# Nanobody edits against an Acidobacteriota magnesium transporter

The binder covers a surface of helix, strand and loop on a magnesium transporter from Acidobacteriota, possibly a single domain of the protein. Hydrophobic side chains lie there among polar and charged ones. All structures and binding effects are model predictions, and experiments could show otherwise.

Target: MPGHEAKEVRELLEFDPATAGGMMNTKFVFVSESATREEVLEWMRKQDQSFDQLDAIVLLDHKAQYSGVVPVVRILLAEPEERLAALKMEPLVSLAPDADGKEVFQLFDKYNLRTLTVVDQDNRPIGAIAVDDVVCHLLKR

Starting nanobody: EVQLVESGGGVVQPGGSLRLSCVASRINFSFSWMAWYRQTPGNQRDWLATIDLLGITNYADSVKGRFTVSRDNAKNTVYLQMNSLRPEDTALYYCRDENHGYWGQGTLVTVSS

In silico complex, binder last:
């Protein structure tokens, strides 16, 4: 996908606004599931940006495939050496980008989610939906 | 436009070393999970190594112990240090932004006497 910023490339691959792909954003934080709690916090402290809107971190396995989501609060409360893989939410939940908005809303409600990961056919994350994005979408209707 | 530009390829004798570089532009590099792949003619690209935003590395068994991936976020650069090179390491080497699926153009490494 030459010649375009990441944002522009995703805009060229536009998704129906009524689907998971149309509701997701691509600004999310992901790390190796083998990372420790302290490594993640040390990294966050060094960044010159706010994490005020970050509710959860997406985890990837050693092949860069989606392996889970960890709420930031669990990271804060964990022991320093604890691996993020041990802090995952259960069950593991994700959606394809063509899933419709009704399914998105139902999964947020069913699993009481704050973040829902959107994955491609190879189980690689391509975006995430925050609960705030769902509320914003519903208000436009 | 996003660009990933590999360099450092060349011809080297068996047992030799090379250091590949991949310079990224117009991506949020410090948040990116970066990887190296290689490809021989007629084959799929093979994953070699990954380095995440924390600097945690993983390697394919075929290169573990011989190759080292590293990153310099100040220079938006990921490196592949290749030691103890073998003729079967001859390939076109690519870096990849794993967050977004962007590929570089590749740099050729030839290991022969």
């Amino acid at each position: 996908m030459p010649g375009h910023e990441a944002k522009e490339v995703r805009e060229l691959l536009e998704f129906d606004p009524a689907t998971a792909g149309g509701m997701m954003n691509t600004k999310f934080v992901f790390v190796s599931e083998s990372a420790t709690r302290e490594e993640v916090l040390e990294w966050m402290r060094k960044q010159d940006q706010s994490f005020d809107q970050l509710d959860a971190i997406v985890l990837l396995d050693h092949k860069a495939q989606y392996s889970g989501v960890v709420p930031v609060v669990r990271i804060l409360l964990a022991e320093p050496e604890e691996r993020l893989a041990a802090l995952k939410m259960e069950p593991l939940v994700s959606l394809a980008p063509d899933a419709d908005g009704k399914e998105v809303f139902q999964l947020f409600d069913k699993y009481n989610l704050r973040t829902l990961t959107v994955v491609d056919q190879d189980n690689r994350p391509i975006g995430a939906i925050a609960v705030d994005d769902v509320v914003c979408h519903l208000l436009k209707r | 436009e996003v660009q990933l530009v590999e360099s450092g390829g060349g011809v080297v004798q068996p047992g030799g070393s090379l250091r590949l570089s991949c310079v990224a532009s117009r991506i949020n590099f410090s948040f990116s999970w970066m990887a190296w792949y290689r490809q021989t003619p007629g084959n799929q690209r093979d994953w070699l190594a990954t380095i995440d935003l924390l600097g945690i590395t993983n390697y394919a068994d075929s290169v573990k112990g011989r190759f080292t991936v590293s990153r310099d976020n100040a220079k938006n650069t990921v490196y592949l240090q290749m030691n103890s090179l073998r003729p079967e390491d001859t390939a076109l080497y690519y870096c990849r932004d794993e967050n977004h699926g962007y590929w570089g153009q590749g740099t050729l490494v030839t290991v022969s006497s």

Numbering is sequential along each chain, without an antibody scheme. Edits are always in the binder, and each mutant is built on and compared with the running best, initially the starting nanobody.

## 1. R26->F/L54->Y

Following R26->F/L54->Y, predicted binding is reduced. In CDR2, L54 packs against target V31, E39, V40 and W43, while R26 in CDR1 has no stable contact. The mutant cannot be placed reliably, possibly because tyrosine is too bulky for the leucine site.

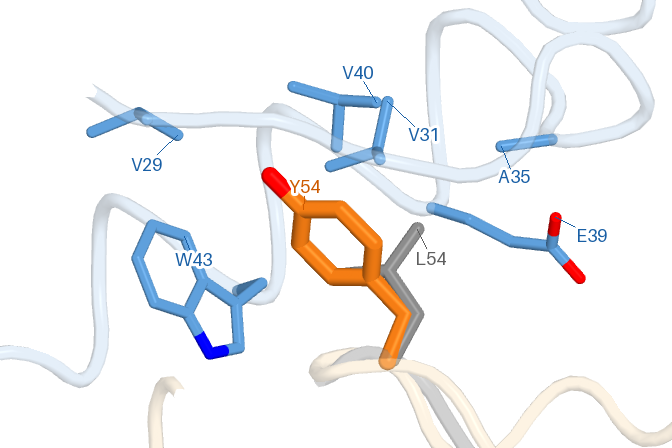
L54->Y laid onto the earlier pose near target V31, V40 and W43, with the old side chain gray, the new one orange and target residues blue. Dashes in these pictures mark polar contacts in a single prediction; a bond that most other predictions lack is treated as absent in the text.

## 2. F31->W/Y102->K

When introduced into this binder, F31->W/Y102->K has little predicted effect. Tryptophan keeps the CDR1 phenylalanine's contacts with target V29, W43, Q49 and F51, suggesting room for a larger ring. Position 102 in CDR3 has no lasting contact either way. Binder D52 gains a hydrogen bond to target S32, but the running best stands.

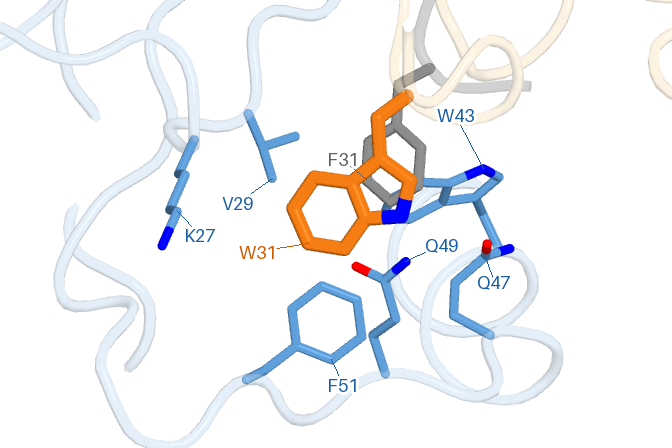
F31->W beside target V29, W43, Q49 and F51.

## 3. D52->Q/E98->L/Y102->V

If D52->Q/E98->L/Y102->V is tested, it should come out behind the running best. D52 in CDR2 hydrogen-bonds to the target S32 backbone, and E98 in CDR3 touches target A64 and forms a salt bridge with R124. Leucine cannot keep that bridge, but the new pose is uncertain and no single edit can be blamed.

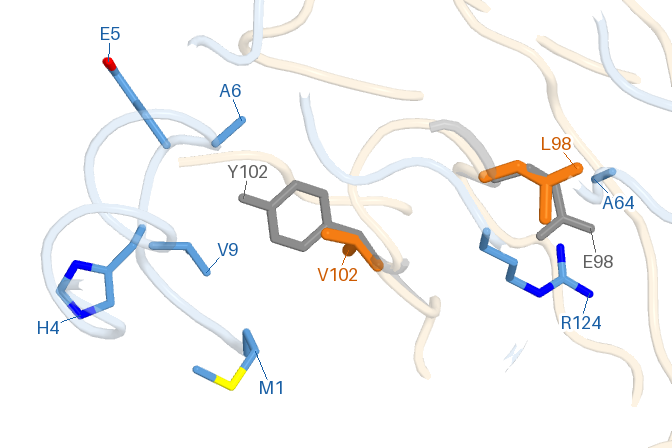
E98->L/Y102->V laid onto the earlier pose, with target A6, A64 and R124.

## 4. F31->R/I56->T/E98->D

The expected effect of F31->R/I56->T/E98->D on affinity is detrimental. Arginine brings charge to the largely hydrophobic F31 site, threonine offers less nonpolar surface where CDR2's I56 meets target S32 and A35, and aspartate shortens the reach toward target R124. Any could contribute, as no dependable pose emerges.

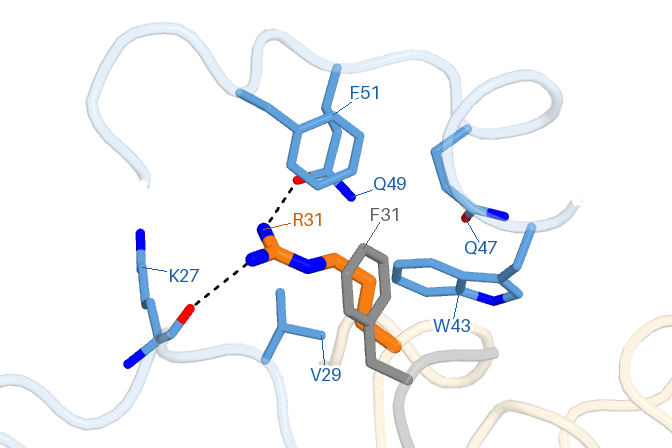
F31->R beside target V29, W43 and F51.

## 5. L53->E/Y102->E

Following L53->E/Y102->E, modelled binding is greatly reduced, and the pose is unresolved. L53 in CDR2 lies against target V31 and W43. Placing a carboxylate on these nonpolar groups is probably costly, although the second edit may also matter.

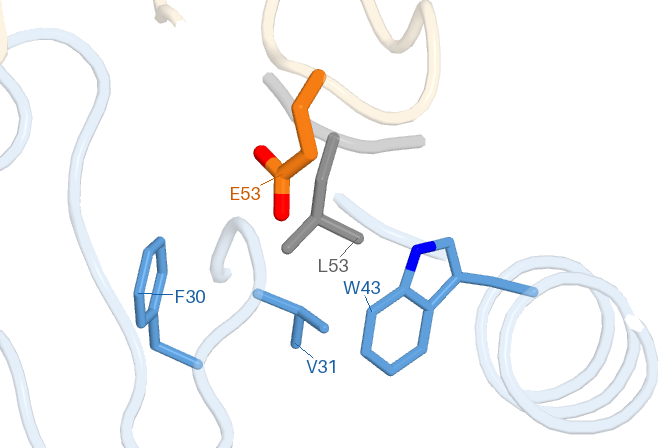
L53->E beside target F30, V31 and W43.

## 6. R26->Y/F31->Y/D52->T

In this binder, R26->Y/F31->Y/D52->T is predicted to impair binding. Position 31 stays aromatic but gains a hydroxyl, and position 52 loses the carboxylate suited to accepting a hydrogen bond from target S32. Without a reliable pose, these effects cannot be separated.

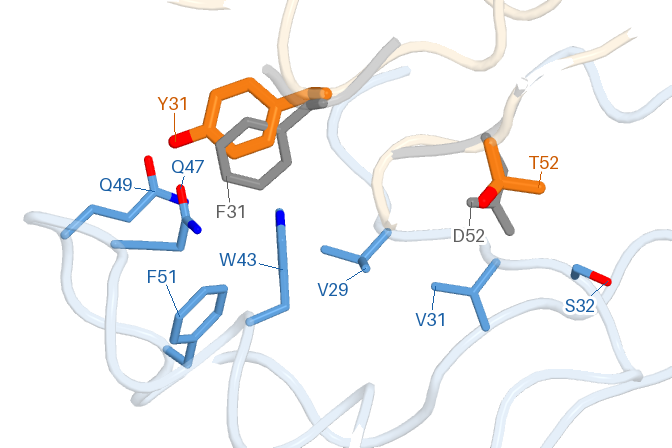
F31->Y/D52->T laid onto the earlier pose near target S32, W43 and F51.

## 7. W33->E/I56->F/R96->Q

W33->E/I56->F/R96->Q should fall far behind the running best in predicted binding. W33 in CDR1 covers target F30, V31, S32, L60 and A64, a mostly nonpolar patch ill suited to glutamate. That mismatch may outweigh any relief from removing CDR3's R96 charge near target R124. The mutant's placement is unclear.

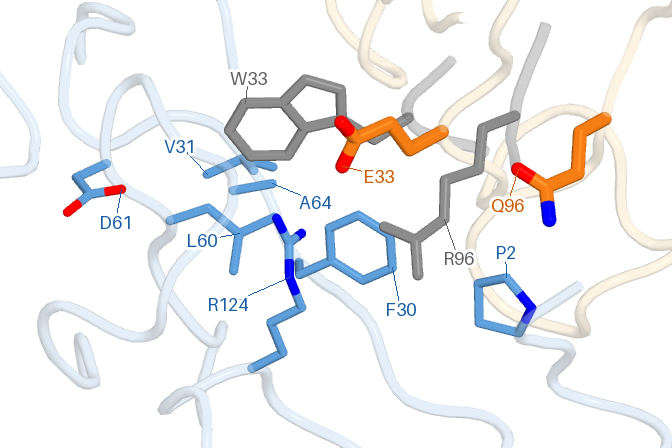
W33->E/R96->Q with target F30, L60, A64 and R124.

## 8. N58->R/Y102->F

For N58->R/Y102->F, the computed effect on affinity is unfavorable. N58 in CDR2 rests against target H62, where a long, charged arginine may fit poorly. No trustworthy pose is available to check this.

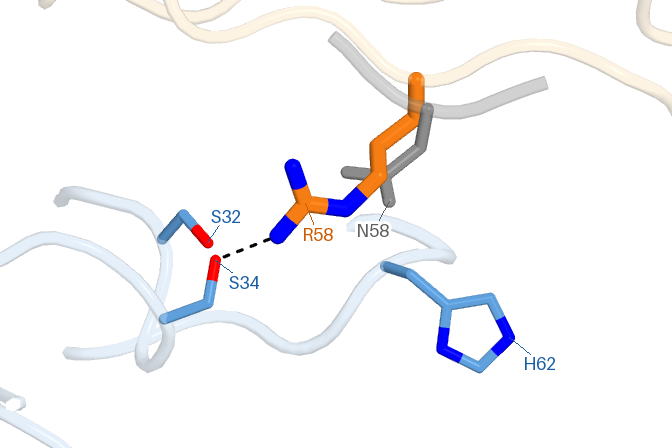
N58->R near target S32, S34 and H62.

## 9. F31->L/Y102->P

After F31->L/Y102->P, predicted binding weakens and the pose becomes doubtful. Leucine keeps position 31 hydrophobic but removes the ring beside target W43 and F51, while proline may distort the base of CDR3. The cause remains open.

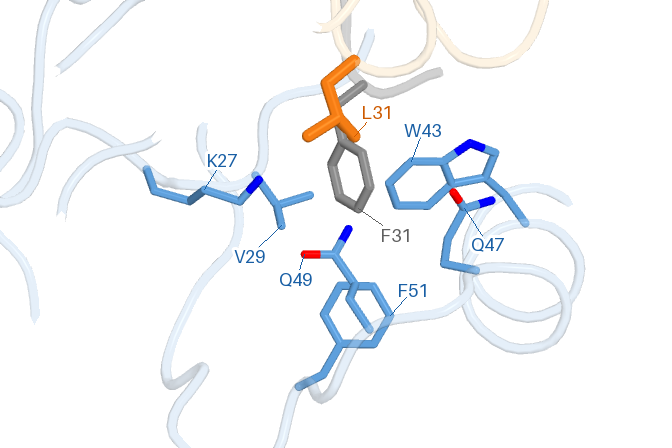
F31->L beside target V29, W43 and F51.

## 10. S30->D/H100->F

Introducing S30->D/H100->F impairs modelled binding, leaving no clear pose. S30 in CDR1 only grazes target W43 and Q47, and H100 in CDR3 has no persistent partner. These sparse contacts do not explain the loss.

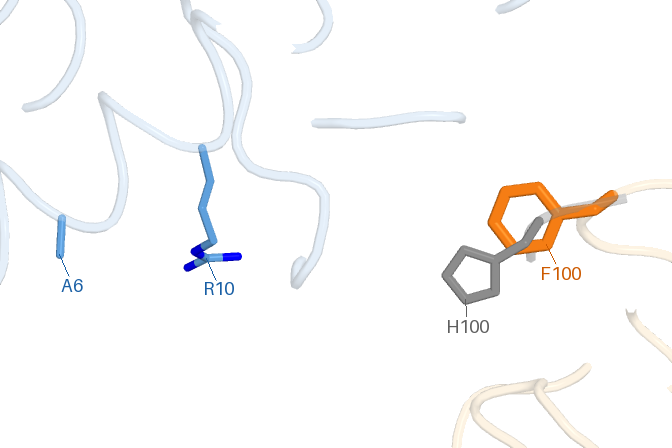
H100->F with target A6 and R10.

## 11. E98->M/Y102->T

E98->M/Y102->T is predicted to come out ahead, and it becomes the running best. M98 gives up the salt bridge and instead packs against target R124, plausibly suiting the arginine's aliphatic stem. T102 remains without a stable contact. Binder S30, D52 and H100 gain hydrogen bonds to target Q47, S32 and T26, respectively, so the benefit may be spread across the interface.

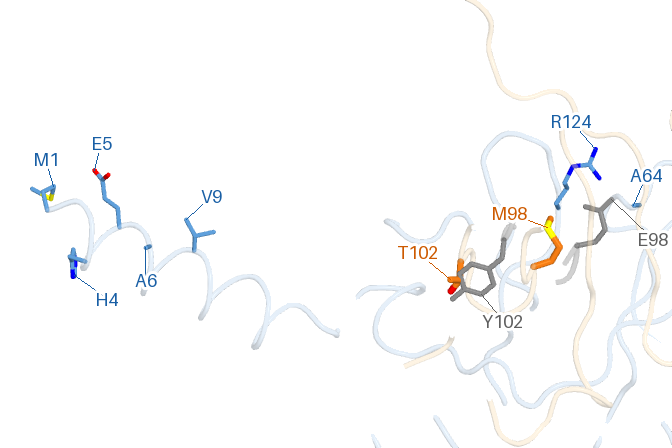
E98->M/Y102->T with target A6, A64 and R124.

## 12. T50->I/N99->D

The predicted effect of T50->I/N99->D on affinity is strongly detrimental. T50 in CDR2 contacts target A64, and N99 in CDR3 brushes target T26, F28, F30 and I126. A charge beside those mostly nonpolar residues, or crowding at A64, could explain the failure to settle into a pose.

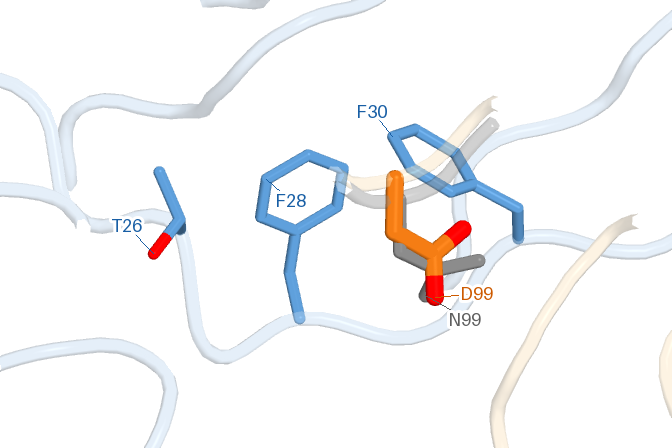
N99->D near target T26, F28 and F30.

## 13. F31->N/L53->N/L54->A

Following F31->N/L53->N/L54->A, computed binding drops sharply, with no reliable placement. All the original side chains pack against target W43, and the leucines also meet target V31. Making them polar or small together probably strips away too much hydrophobic contact.

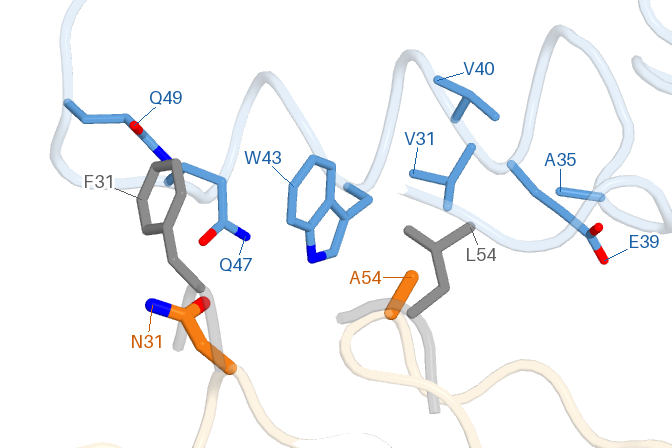
F31->N/L54->A with target V31, V40 and W43.

## 14. L53->F/R96->S

In the running best, L53->F/R96->S severely impairs predicted binding. L53 fits against target V29, V31 and W43, where phenylalanine may be too large. R96 only skims target D120, though its charge could still matter. The uncertain pose leaves both explanations open.

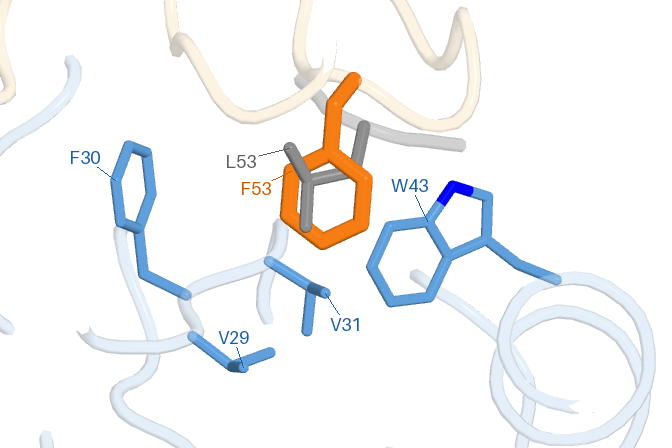
L53->F beside target V29, V31 and W43.

## 15. F31->I/G55->N/G101->K

F31->I/G55->N/G101->K should bind far less well than the running best, by prediction. Isoleucine replaces a ring that contacts target V29, W43, Q47, Q49 and F51. Neither glycine has a stable target contact, but they may permit backbone shapes that CDR2 and CDR3 need. No convincing pose distinguishes these possibilities.

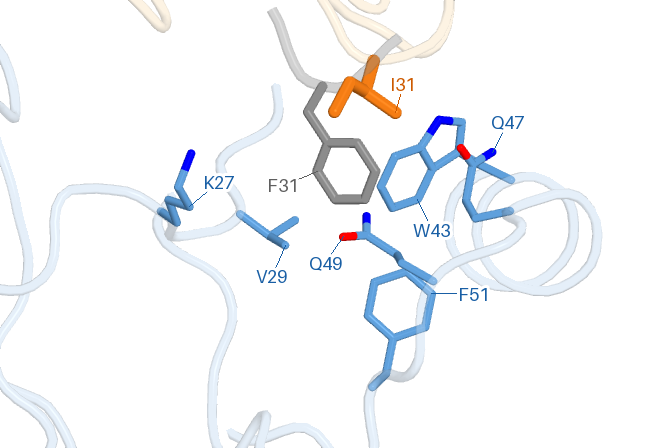
F31->I beside target V29, W43 and F51.

## 16. W33->F/L53->P/H100->S

The expected effect of W33->F/L53->P/H100->S on affinity is strongly beneficial, and all its edits are carried forward. W33 had been packing on target L60 and A64, and F33 also reaches F30 and V31. P53 gives up target V29 and V31 but stays against W43 and adds a backbone hydrogen bond to it. S100 loses the bond to target T26 and just grazes R124.

Binder framework residue W47 now meets target H62, and binder M98 shifts from target R124 to A64. Smaller side chains may let the loops seat better, though no edit is isolated.

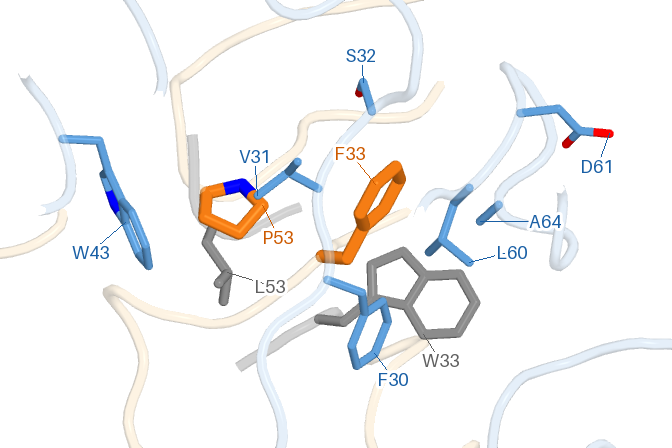
W33->F/L53->P with target F30, V31, W43 and L60.

## 17. D52->T/G101->R

Following D52->T/G101->R, predicted binding is much reduced, and the pose is indeterminate. D52 hydrogen-bonds to both the backbone and side chain of target S32, which threonine may not reproduce. G101 lies at the edge of target R124, so arginine could add repulsion.

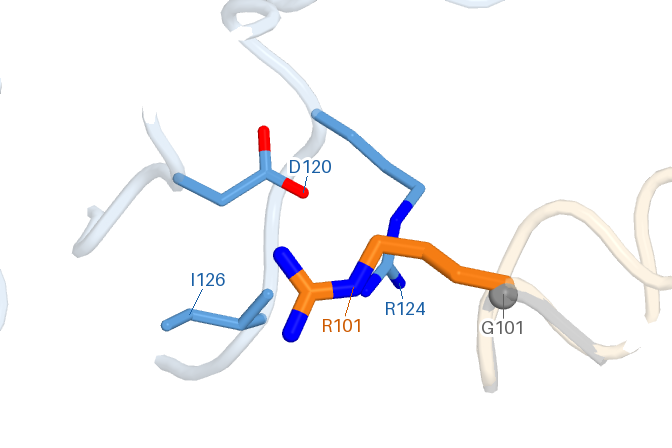
G101->R laid onto the earlier pose near target D120, R124 and I126.

## 18. F31->I/R96->K

When introduced, F31->I/R96->K improves predicted binding, and both edits are kept. I31 retains only target W43 among the phenylalanine's partners. R96 sat close to the like-charged target R124, whereas K96 hydrogen-bonds to the target P125 backbone. Binder S30 gains a hydrogen bond to target Q49, binder W47 moves from target H62 to A64 and R124, and binder M98 leaves A64.

F31->I also appears in mutant 15, so that loss probably reflects the accompanying edits or the earlier background.

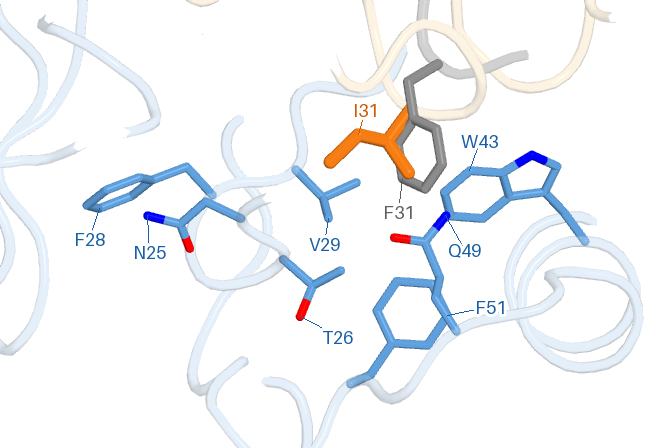
F31->I beside target V29, W43, Q49 and F51.

## The best design and what the target favors

Mutant 18 is the best overall, with a confidently modelled interface and far better predicted binding than the start. It carries F31->I/W33->F/L53->P/R96->K/E98->M/H100->S/Y102->T.

Final sequence: EVQLVESGGGVVQPGGSLRLSCVASRINFSISFMAWYRQTPGNQRDWLATIDPLGITNYADSVKGRFTVSRDNAKNTVYLQMNSLRPEDTALYYCKDMNSGTWGQGTLVTVSS

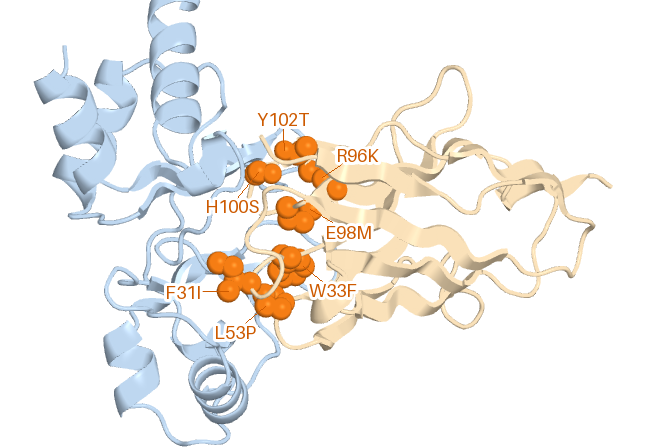
The final complex, with the target pale blue, the binder pale orange and side chains that differ from the start as orange spheres.

The predictions favor hydrophobic coverage of two neighboring patches. Around target W43, binder position 31 takes isoleucine or, in earlier designs, phenylalanine or tryptophan, alongside compact P53 and L54. Over target F30, V31 and L60, they favor an aromatic residue at binder position 33, with neutral N99 also touching F30.

Polar contacts border these patches: binder D52 bonds to target S32, binder N28 and S30 to target Q49, and binder K96 to the target P125 backbone. Target R124 needs no salt bridge and is covered by binder M98 and W47, while binder I56 and N58 pack against target A35 and H62, respectively.

The predictions argue against charge at binder positions 31, 33, 53 and 99, aromatic bulk at 53 or 54, and replacing D52 or G101. Because every mutant combines edits, these preferences are inferences about individual positions.